A nanobody against VirB8, one mutant at a time

Our starting design was a 124-residue nanobody, modelled with all three CDR loops against a largely helical face of its target, a bacterial virulence protein VirB8 domain-containing protein from Pseudomonadota.

The target sequence: MSPVKQASRPAYACLDRVAHHLANFIEYLRSLSIDPVVVRQNWLKAYDFVTDKAAITLNEYARDNDPFADIGRKSRAVEVVSVVRVSDDSFQARWVEKTYENGALTIARRYTGLFTLIQDPPHDAETLRVNPLGIYVHSLNWGEDLVTGDNK

The starting nanobody: QVQLVESGGGLVQAGGSLTLSCVASGRGLYRYTIGWFRQAPGKEREFVAAINWALGSTNYADSVKGRFTISRDDAKNTVYLQMNSLKPEETAVYYCAAARARRPFRDESNIRYWGQGTQVTVSS

Computed backbone of the complex, before any changes:
Amino acid sequence: MSPVKQASRPAYACLDRVAHHLANFIEYLRSLSIDPVVVRQNWLKAYDFVTDKAAITLNEYARDNDPFADIGRKSRAVEVVSVVRVSDDSFQARWVEKTYENGALTIARRYTGLFTLIQDPPHDAETLRVNPLGIYVHSLNWGEDLVTGDNK
Amino acid sequence: QVQLVESGGGLVQAGGSLTLSCVASGRGLYRYTIGWFRQAPGKEREFVAAINWALGSTNYADSVKGRFTISRDDAKNTVYLQMNSLKPEETAVYYCAAARARRPFRDESNIRYWGQGTQVTVSS
């Protein structure tokens, strides 16, 4: 397998590291723990991995879709199934969300998101510990996959 | 890098009210909790109130609960501390402070950025 020539740029050096980074970010953003402490910490972790521009998007999302609304009643597990590069600085991720109520699966939904990334090397020791690659989501948009032919 | 500039300090009579402002500038404000400490003459600096920038959640010292309110205005990058029913023992220099949001703000060792302080004097 030949190396990708675009890999000479820092943002494209290793698809596996980008995929792992995005999978973690999507889990922080979209999962819902029964434990309110975990929910709060995951949401705060998402802000460690975004630029100020993407943080505005997260704020707008949180205003319209309260991430804390169902704590204690529901949980949601996130499984990222693919991450693919679609341009020099953008990546598409697909994932499944499974929502549980009273320990029982109530719904599974599939999502696709498009993420633009930038690199900003760490400037201090705590940033180096949290995000050593300095990879940040700069823009993001996602939506539920449409089911072709809903034949119930 | 975050810079913090306080304003709104001054002289007020006991039972009065005062609003402090802290203008924050820099990159990555959404990663921070911003709030206030105060230091009376001859005393250690103590936590007063904090607001998580991203979540909007607030935390108060027991001594000020119900009398002080912290809030933020995202458009102006400003944190406000509304202080009501002020007591003479609340005379102090009030400092705006910032810490990473996932670190406990009450622990002064977690503070990454400090303002220069604004004097609040509450007369009897």
């Amino acid at each position: 397998m030949s190396p990708v020539k675009q890999a000479s740029r820092p943002a494209y050096a290793c698809l596996d590291r980008v995929a792992h980074h995005l999978a973690n970010f999507i889990e922080y953003l979209r999962s819902l723990s029964i434990d309110p402490v975990v929910v709060r910490q995951n949401w705060l972790k998402a802000y460690d991995f975004v630029t100020d521009k993407a943080a505005i998007t997260l704020n707008e999302y949180a205003r319209d879709n309260d991430p804390f609304a169902d704590i204690g009643r529901k949980s949601r597990a996130v499984e990222v199934v693919s991450v693919v590069r679609v341009s020099d600085d953008s990546f598409q991720a697909r994932w499944v969300e499974k929502t549980y109520e009273n320990g029982a699966l109530t719904i599974a939904r599939r999502y696709t998101g498009l993420f633009t990334l930038i690199q900003d090397p760490p400037h201090d020791a705590e940033t180096l510990r949290v995000n050593p690659l300095g990879i940040y989501v700069h823009s993001l948009n996602w939506g539920e996959d449409l089911v072709t032919g809903d034949n119930k | 890098q975050v810079q913090l500039v306080e304003s709104g300090g001054g002289l007020v009579q006991a039972g009065g009210s005062l609003t402090l402002s802290c203008v924050a500038s820099g990159r990555g404000l959404y990663r921070y909790t911003i709030g206030w400490f105060r230091q009376a003459p001859g005393k250690e600096r103590e936590f007063v109130a904090a607001i998580n920038w991203a979540l909007g959640s607030t935390n108060y010292a027991d001594s000020v609960k119900g009398r002080f309110t912290i809030s933020r205005d995202d458009a102006k990058n400003t944190v406000y501390l509304q202080m009501n029913s002020l007591k003479p023992e609340e005379t102090a220099v009030y400092y705006c402070a910032a810490a990473r949001a996932r670190r406990p703000f009450r622990d002064e060792s977690n503070i990454r950025y400090w303002g220069q302080g604004t004097q609040v004097t509450v007369s009897s």

Every structure and binding outcome here came from computation, and none was measured. Residues are numbered sequentially along each chain, not by an antibody scheme.

CDR1 lay along the target's Y47, D52 and N59, while CDR2 set a leucine against target W43, L44 and F68. Arginines from CDR3 paired with target D48 and D124. Each mutant was built on the best design so far, which I'll call the parent, and compared with it.

We began with R31K+N52F, which was predicted to destabilize the complex. In the parent, R31 of CDR1 hydrogen-bonded to the backbone of target Y47 and V50, while N52 of CDR2 only grazed target R40 and L44. The mutant could not be placed reliably. Lysine may have lacked arginine's spread of hydrogen-bond donors, but either mutation could have been responsible.

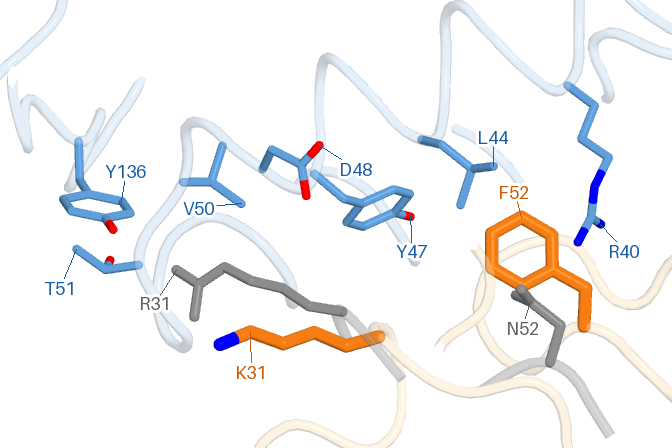
R31K+N52F near target R40, L44, Y47 and V50, with old side chains gray, new ones orange and target residues blue. Dashes in these pictures mark polar contacts in a single prediction; a bond that most other predictions lack is treated as absent in the text.

When we made R102G in CDR3, predicted binding went down. The arginine had formed a salt bridge with target D48 and rested against L44 and K45. No dependable pose emerged with glycine, suggesting that those contacts outweighed any repulsion from K45.

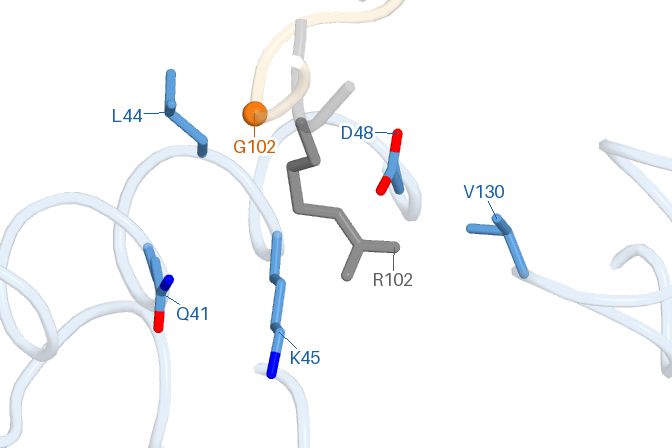
R102G beside target L44, K45 and D48.

With L29P in CDR1, the binder appeared to underperform the parent in the model. The leucine had scarcely reached target D52, and the mutant's placement was uncertain, so contacts did not explain this. Proline may have distorted the loop's backbone.

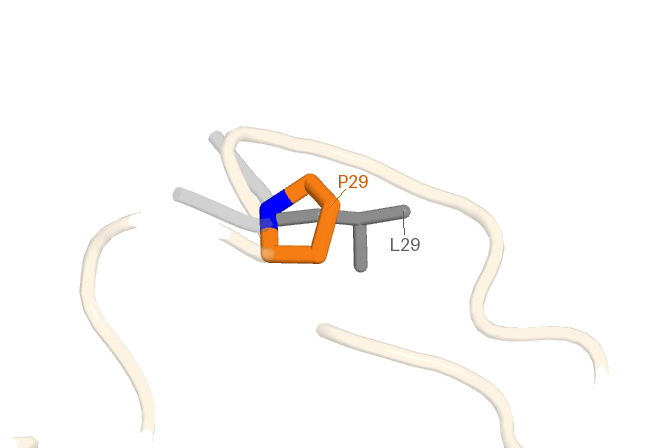
L29P, with no target residue close enough to be drawn.

When S57G was introduced in CDR2, the modelled complex was about as tight as before. A hydrogen bond to target R40 disappeared, as did the contact of binder L55 with target F68. The serine seemed dispensable, but with nothing gained, the parent stayed.

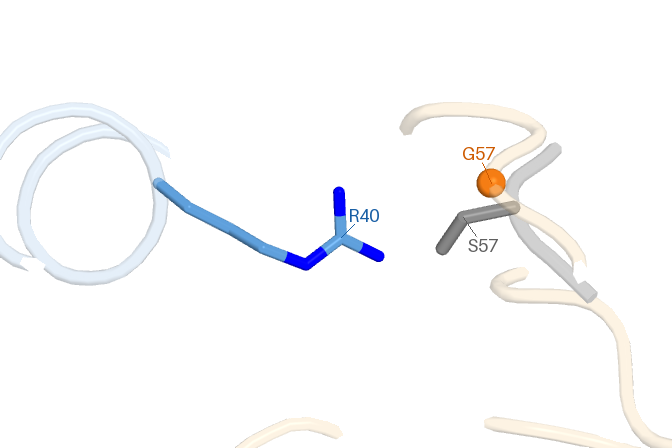
S57G beside target R40.

A54W, also in CDR2, was computed to destabilize the complex. The alanine had sat against target Y47, and the tryptophan mutant found no convincing pose. A space suited to a methyl group probably could not take an indole.

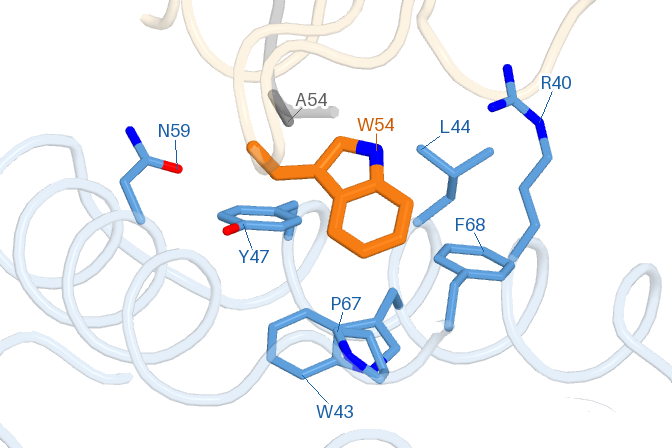
A54W among target W43, L44, Y47 and F68.

On making L55Q+R100N, we saw predicted binding fall. Binder L55 had nestled among target R40, W43, L44 and F68, and R100 in CDR3 had paired with target D48. The mutant's pose was unresolved, and losing either the hydrophobic side chain or the charge could have mattered.

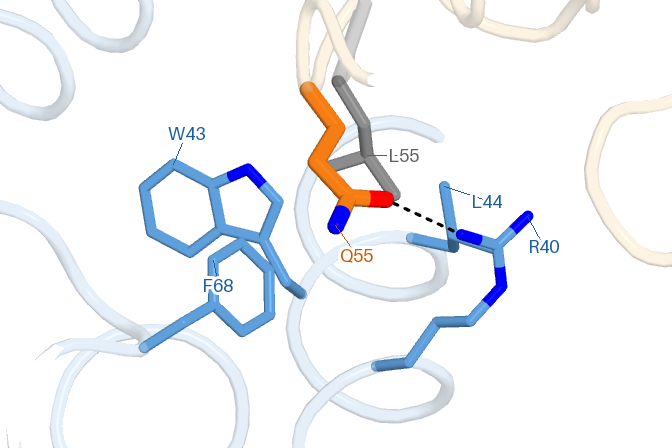
L55Q against target R40, W43, L44 and F68.

Carrying R31F+R102I, the binder was expected to fall short of the parent. Both arginines had met target D48, and R31 had also bonded to the target's backbone. No trustworthy pose was available, but hydrophobic side chains presumably could not replace that polar chemistry.

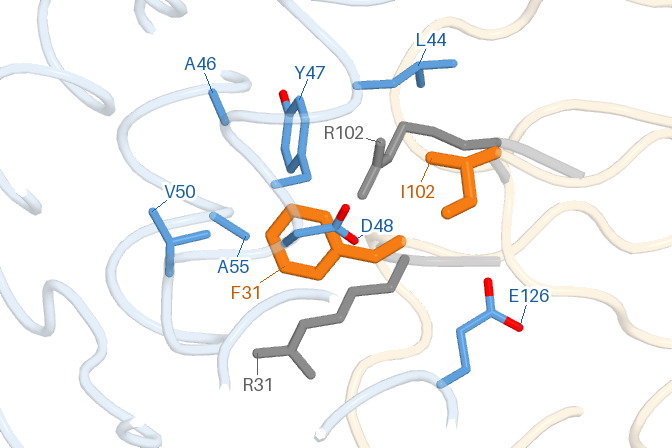
R31F+R102I laid onto the parent's pose, near target L44, Y47, D48 and V50.

Once R103N was introduced in CDR3, the predicted complex was weaker. The arginine had leaned on target E126, close to the like-charged R129. Asparagine gave no settled pose, so I suspect that reaching the glutamate mattered more than relieving the repulsion.

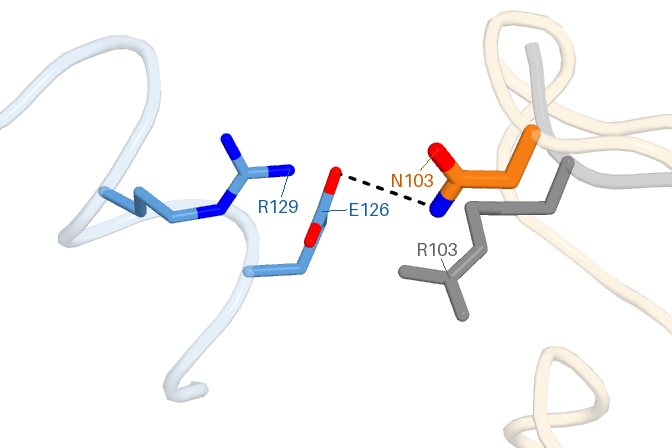
R103N near target E126 and R129.

Next, N52E was predicted to stabilize the complex. Where asparagine had only brushed the target, glutamate formed a salt bridge with its R40 and lay against its L44. The added length and negative charge apparently suited this spot, and the mutant became the parent.

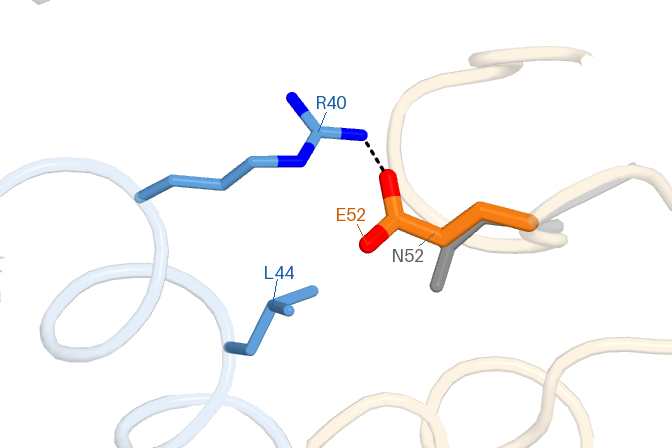
N52E beside target R40 and L44.

When we made A101G in CDR3, computed binding dropped. Alanine had rested on target L44, whereas glycine hardly reached it or R40. Losing that small hydrophobic contact, or loosening the loop, could account for the drop.

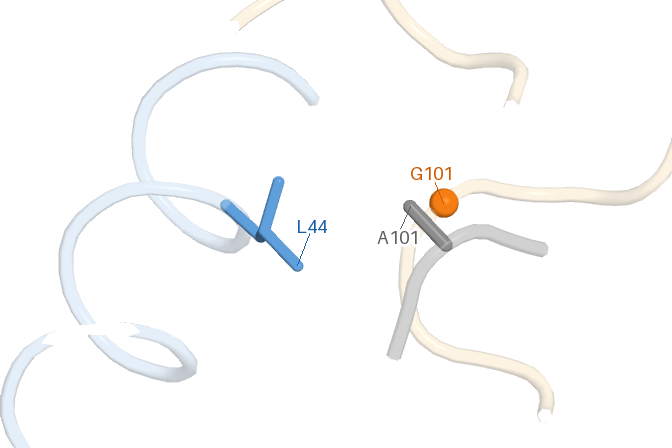
A101G beside target L44.

With E52F in place, the binder was predicted to trail the parent by a wide margin. Phenylalanine could not keep the salt bridge to target R40, and no reliable pose remained. This position seemed to need charge more than bulk.

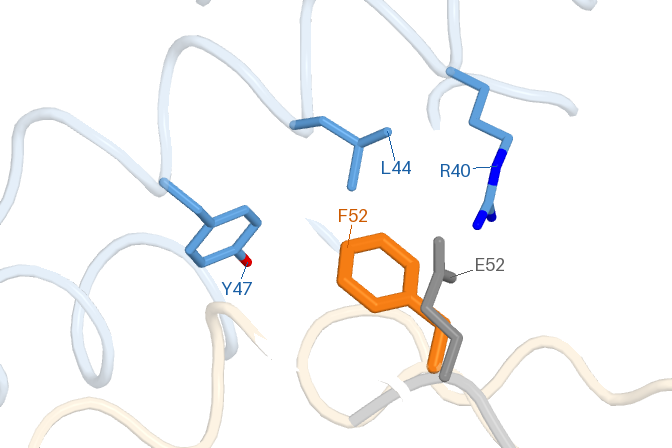
E52F near target R40, L44 and Y47.

When L55E went in, the modelled complex was far weaker. The parent's leucine had lain against target L44 and F68, and the mutant could not be positioned with confidence. Burying a carboxylate on that hydrophobic patch was probably costly, even with target R40 nearby.

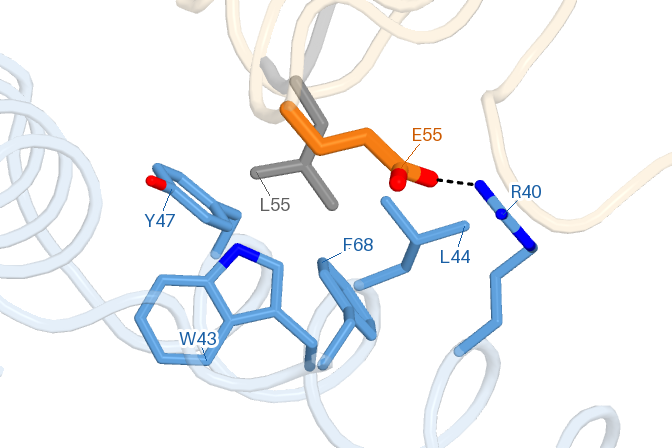
L55E among target R40, W43, L44 and F68.

R27V in CDR1 left the complex's predicted stability about unchanged. A salt bridge to target D120 gave way to glancing contact with target P3 and D52, so that bridge apparently contributed little. The parent kept its arginine.

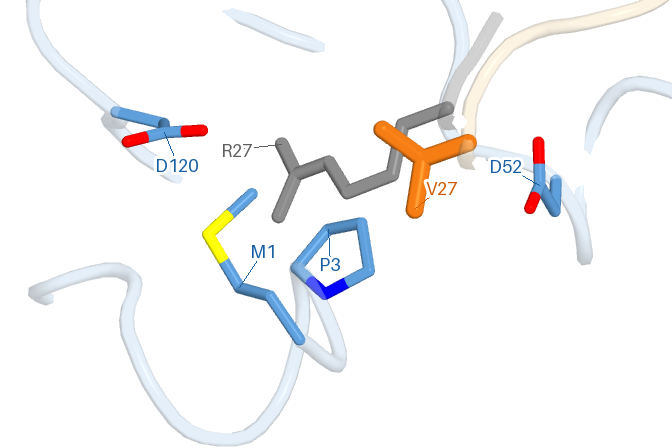
R27V near target P3, D52 and D120.

On making L29K+A101Q, we saw predicted binding go up. Binder Q101 kept the contact with target L44 and added a hydrogen bond to its backbone. K29, like the leucine, only skimmed target D52, although neighbouring binder Y30 now settled against that aspartate. The new hydrogen bond was a plausible cause, but neither mutation was tested alone. Both were carried forward.

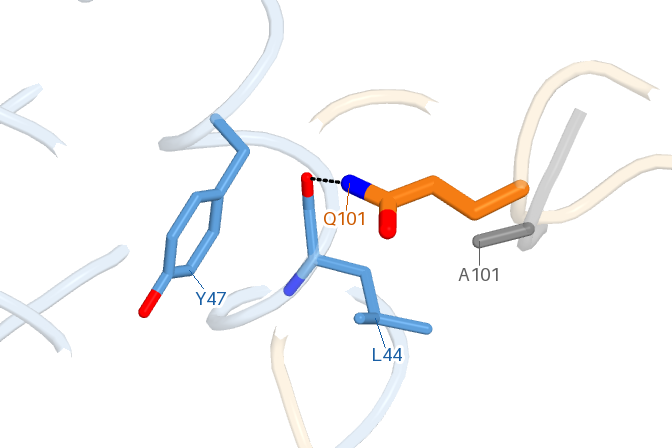
A101Q beside target L44 and Y47.

With G28Y+R31Y in CDR1, the modelled binder underperformed the parent. Y28 kept its backbone bond to target D52, met T51 and Y136, and hydrogen-bonded to D120, while binder K29 gained a backbone bond to D52. Y31, however, retained only the contact with target D48, losing the bonds to the backbone of Y47 and V50. That loss may have outweighed the gains, though the two mutations were not separated.

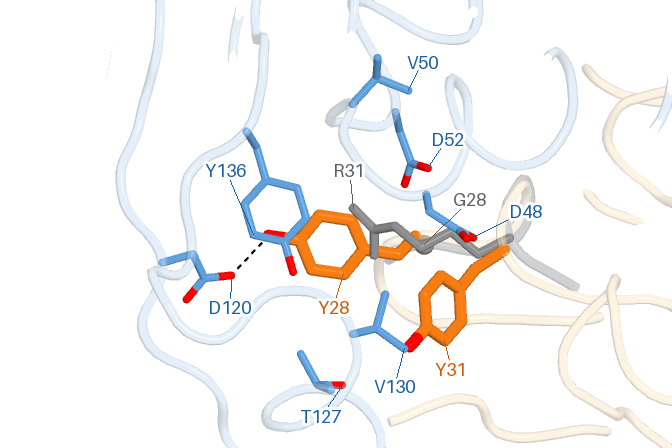
G28Y+R31Y near target D48, V50, D52, D120 and Y136.

When L55T was introduced, the computed complex was weaker. Leucine had fitted against target R40, W43, L44 and F68, and threonine made only faint contact with them. It was probably too short and too polar for the patch.

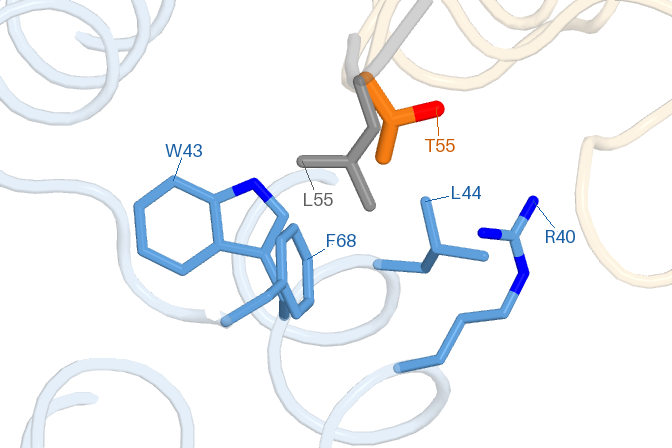
L55T against target R40, W43, L44 and F68.

Y30S in CDR1 was predicted to stabilize the complex. Tyrosine had spread across target Y47, D52, A55, I56 and N59, whereas serine hydrogen-bonded to D52 through both backbone and side chain. Binder K29 gained a salt bridge and a backbone bond to D52, and binder W53 a backbone bond to target N59. Some packing was lost, between binder R31, L55 and R102 and target Y47, L44 and Q41 respectively. The smaller residue may have let the loop close around the aspartate, and it was kept.

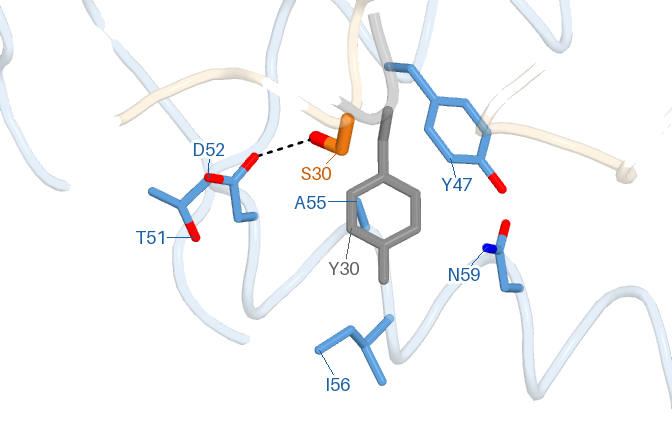
Y30S near target Y47, D52, A55 and N59.

That made L29K+Y30S+N52E+A101Q the best design overall. It was predicted to bind far better than the start, with moderate confidence in the modelled interface.

The final sequence: QVQLVESGGGLVQAGGSLTLSCVASGRGKSRYTIGWFRQAPGKEREFVAAIEWALGSTNYADSVKGRFTISRDDAKNTVYLQMNSLKPEETAVYYCAAARQRRPFRDESNIRYWGQGTQVTVSS

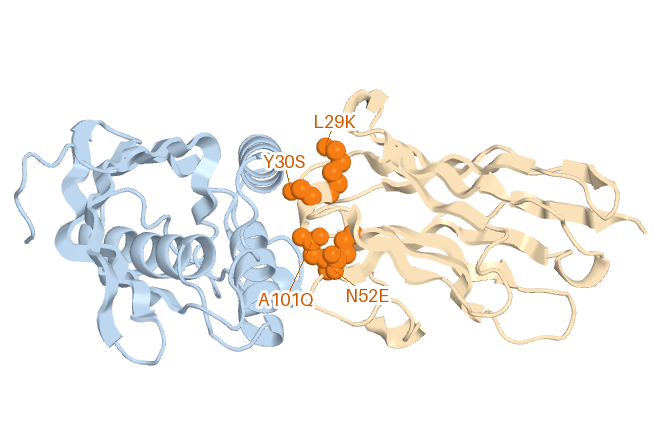
The whole final complex, with the target pale blue, the binder pale orange and side chains that differ from the start as orange spheres.

So what did this target want? The predictions favored binder arginines at 102 and 103, facing target D48 and E126, and probably at 31 and 100, although those were changed only in pairs. They favored glutamate at binder position 52 opposite target R40, a small side chain at 54 against target Y47, and leucine at 55 on the hydrophobic patch. Around target D52 they preferred a small hydrogen-bonding residue at binder position 30, and lysine at 29 and glutamine at 101 were favored together. The side chains at 27 and 57 seemed to matter little.

In the binder, the predictions argued against proline at 29, aromatic bulk at 52 or 54, polar or charged residues at 55, and glycine at 101 or 102. Overall, they favored matching each patch's charge and hydrogen bonding over simply touching more of the target.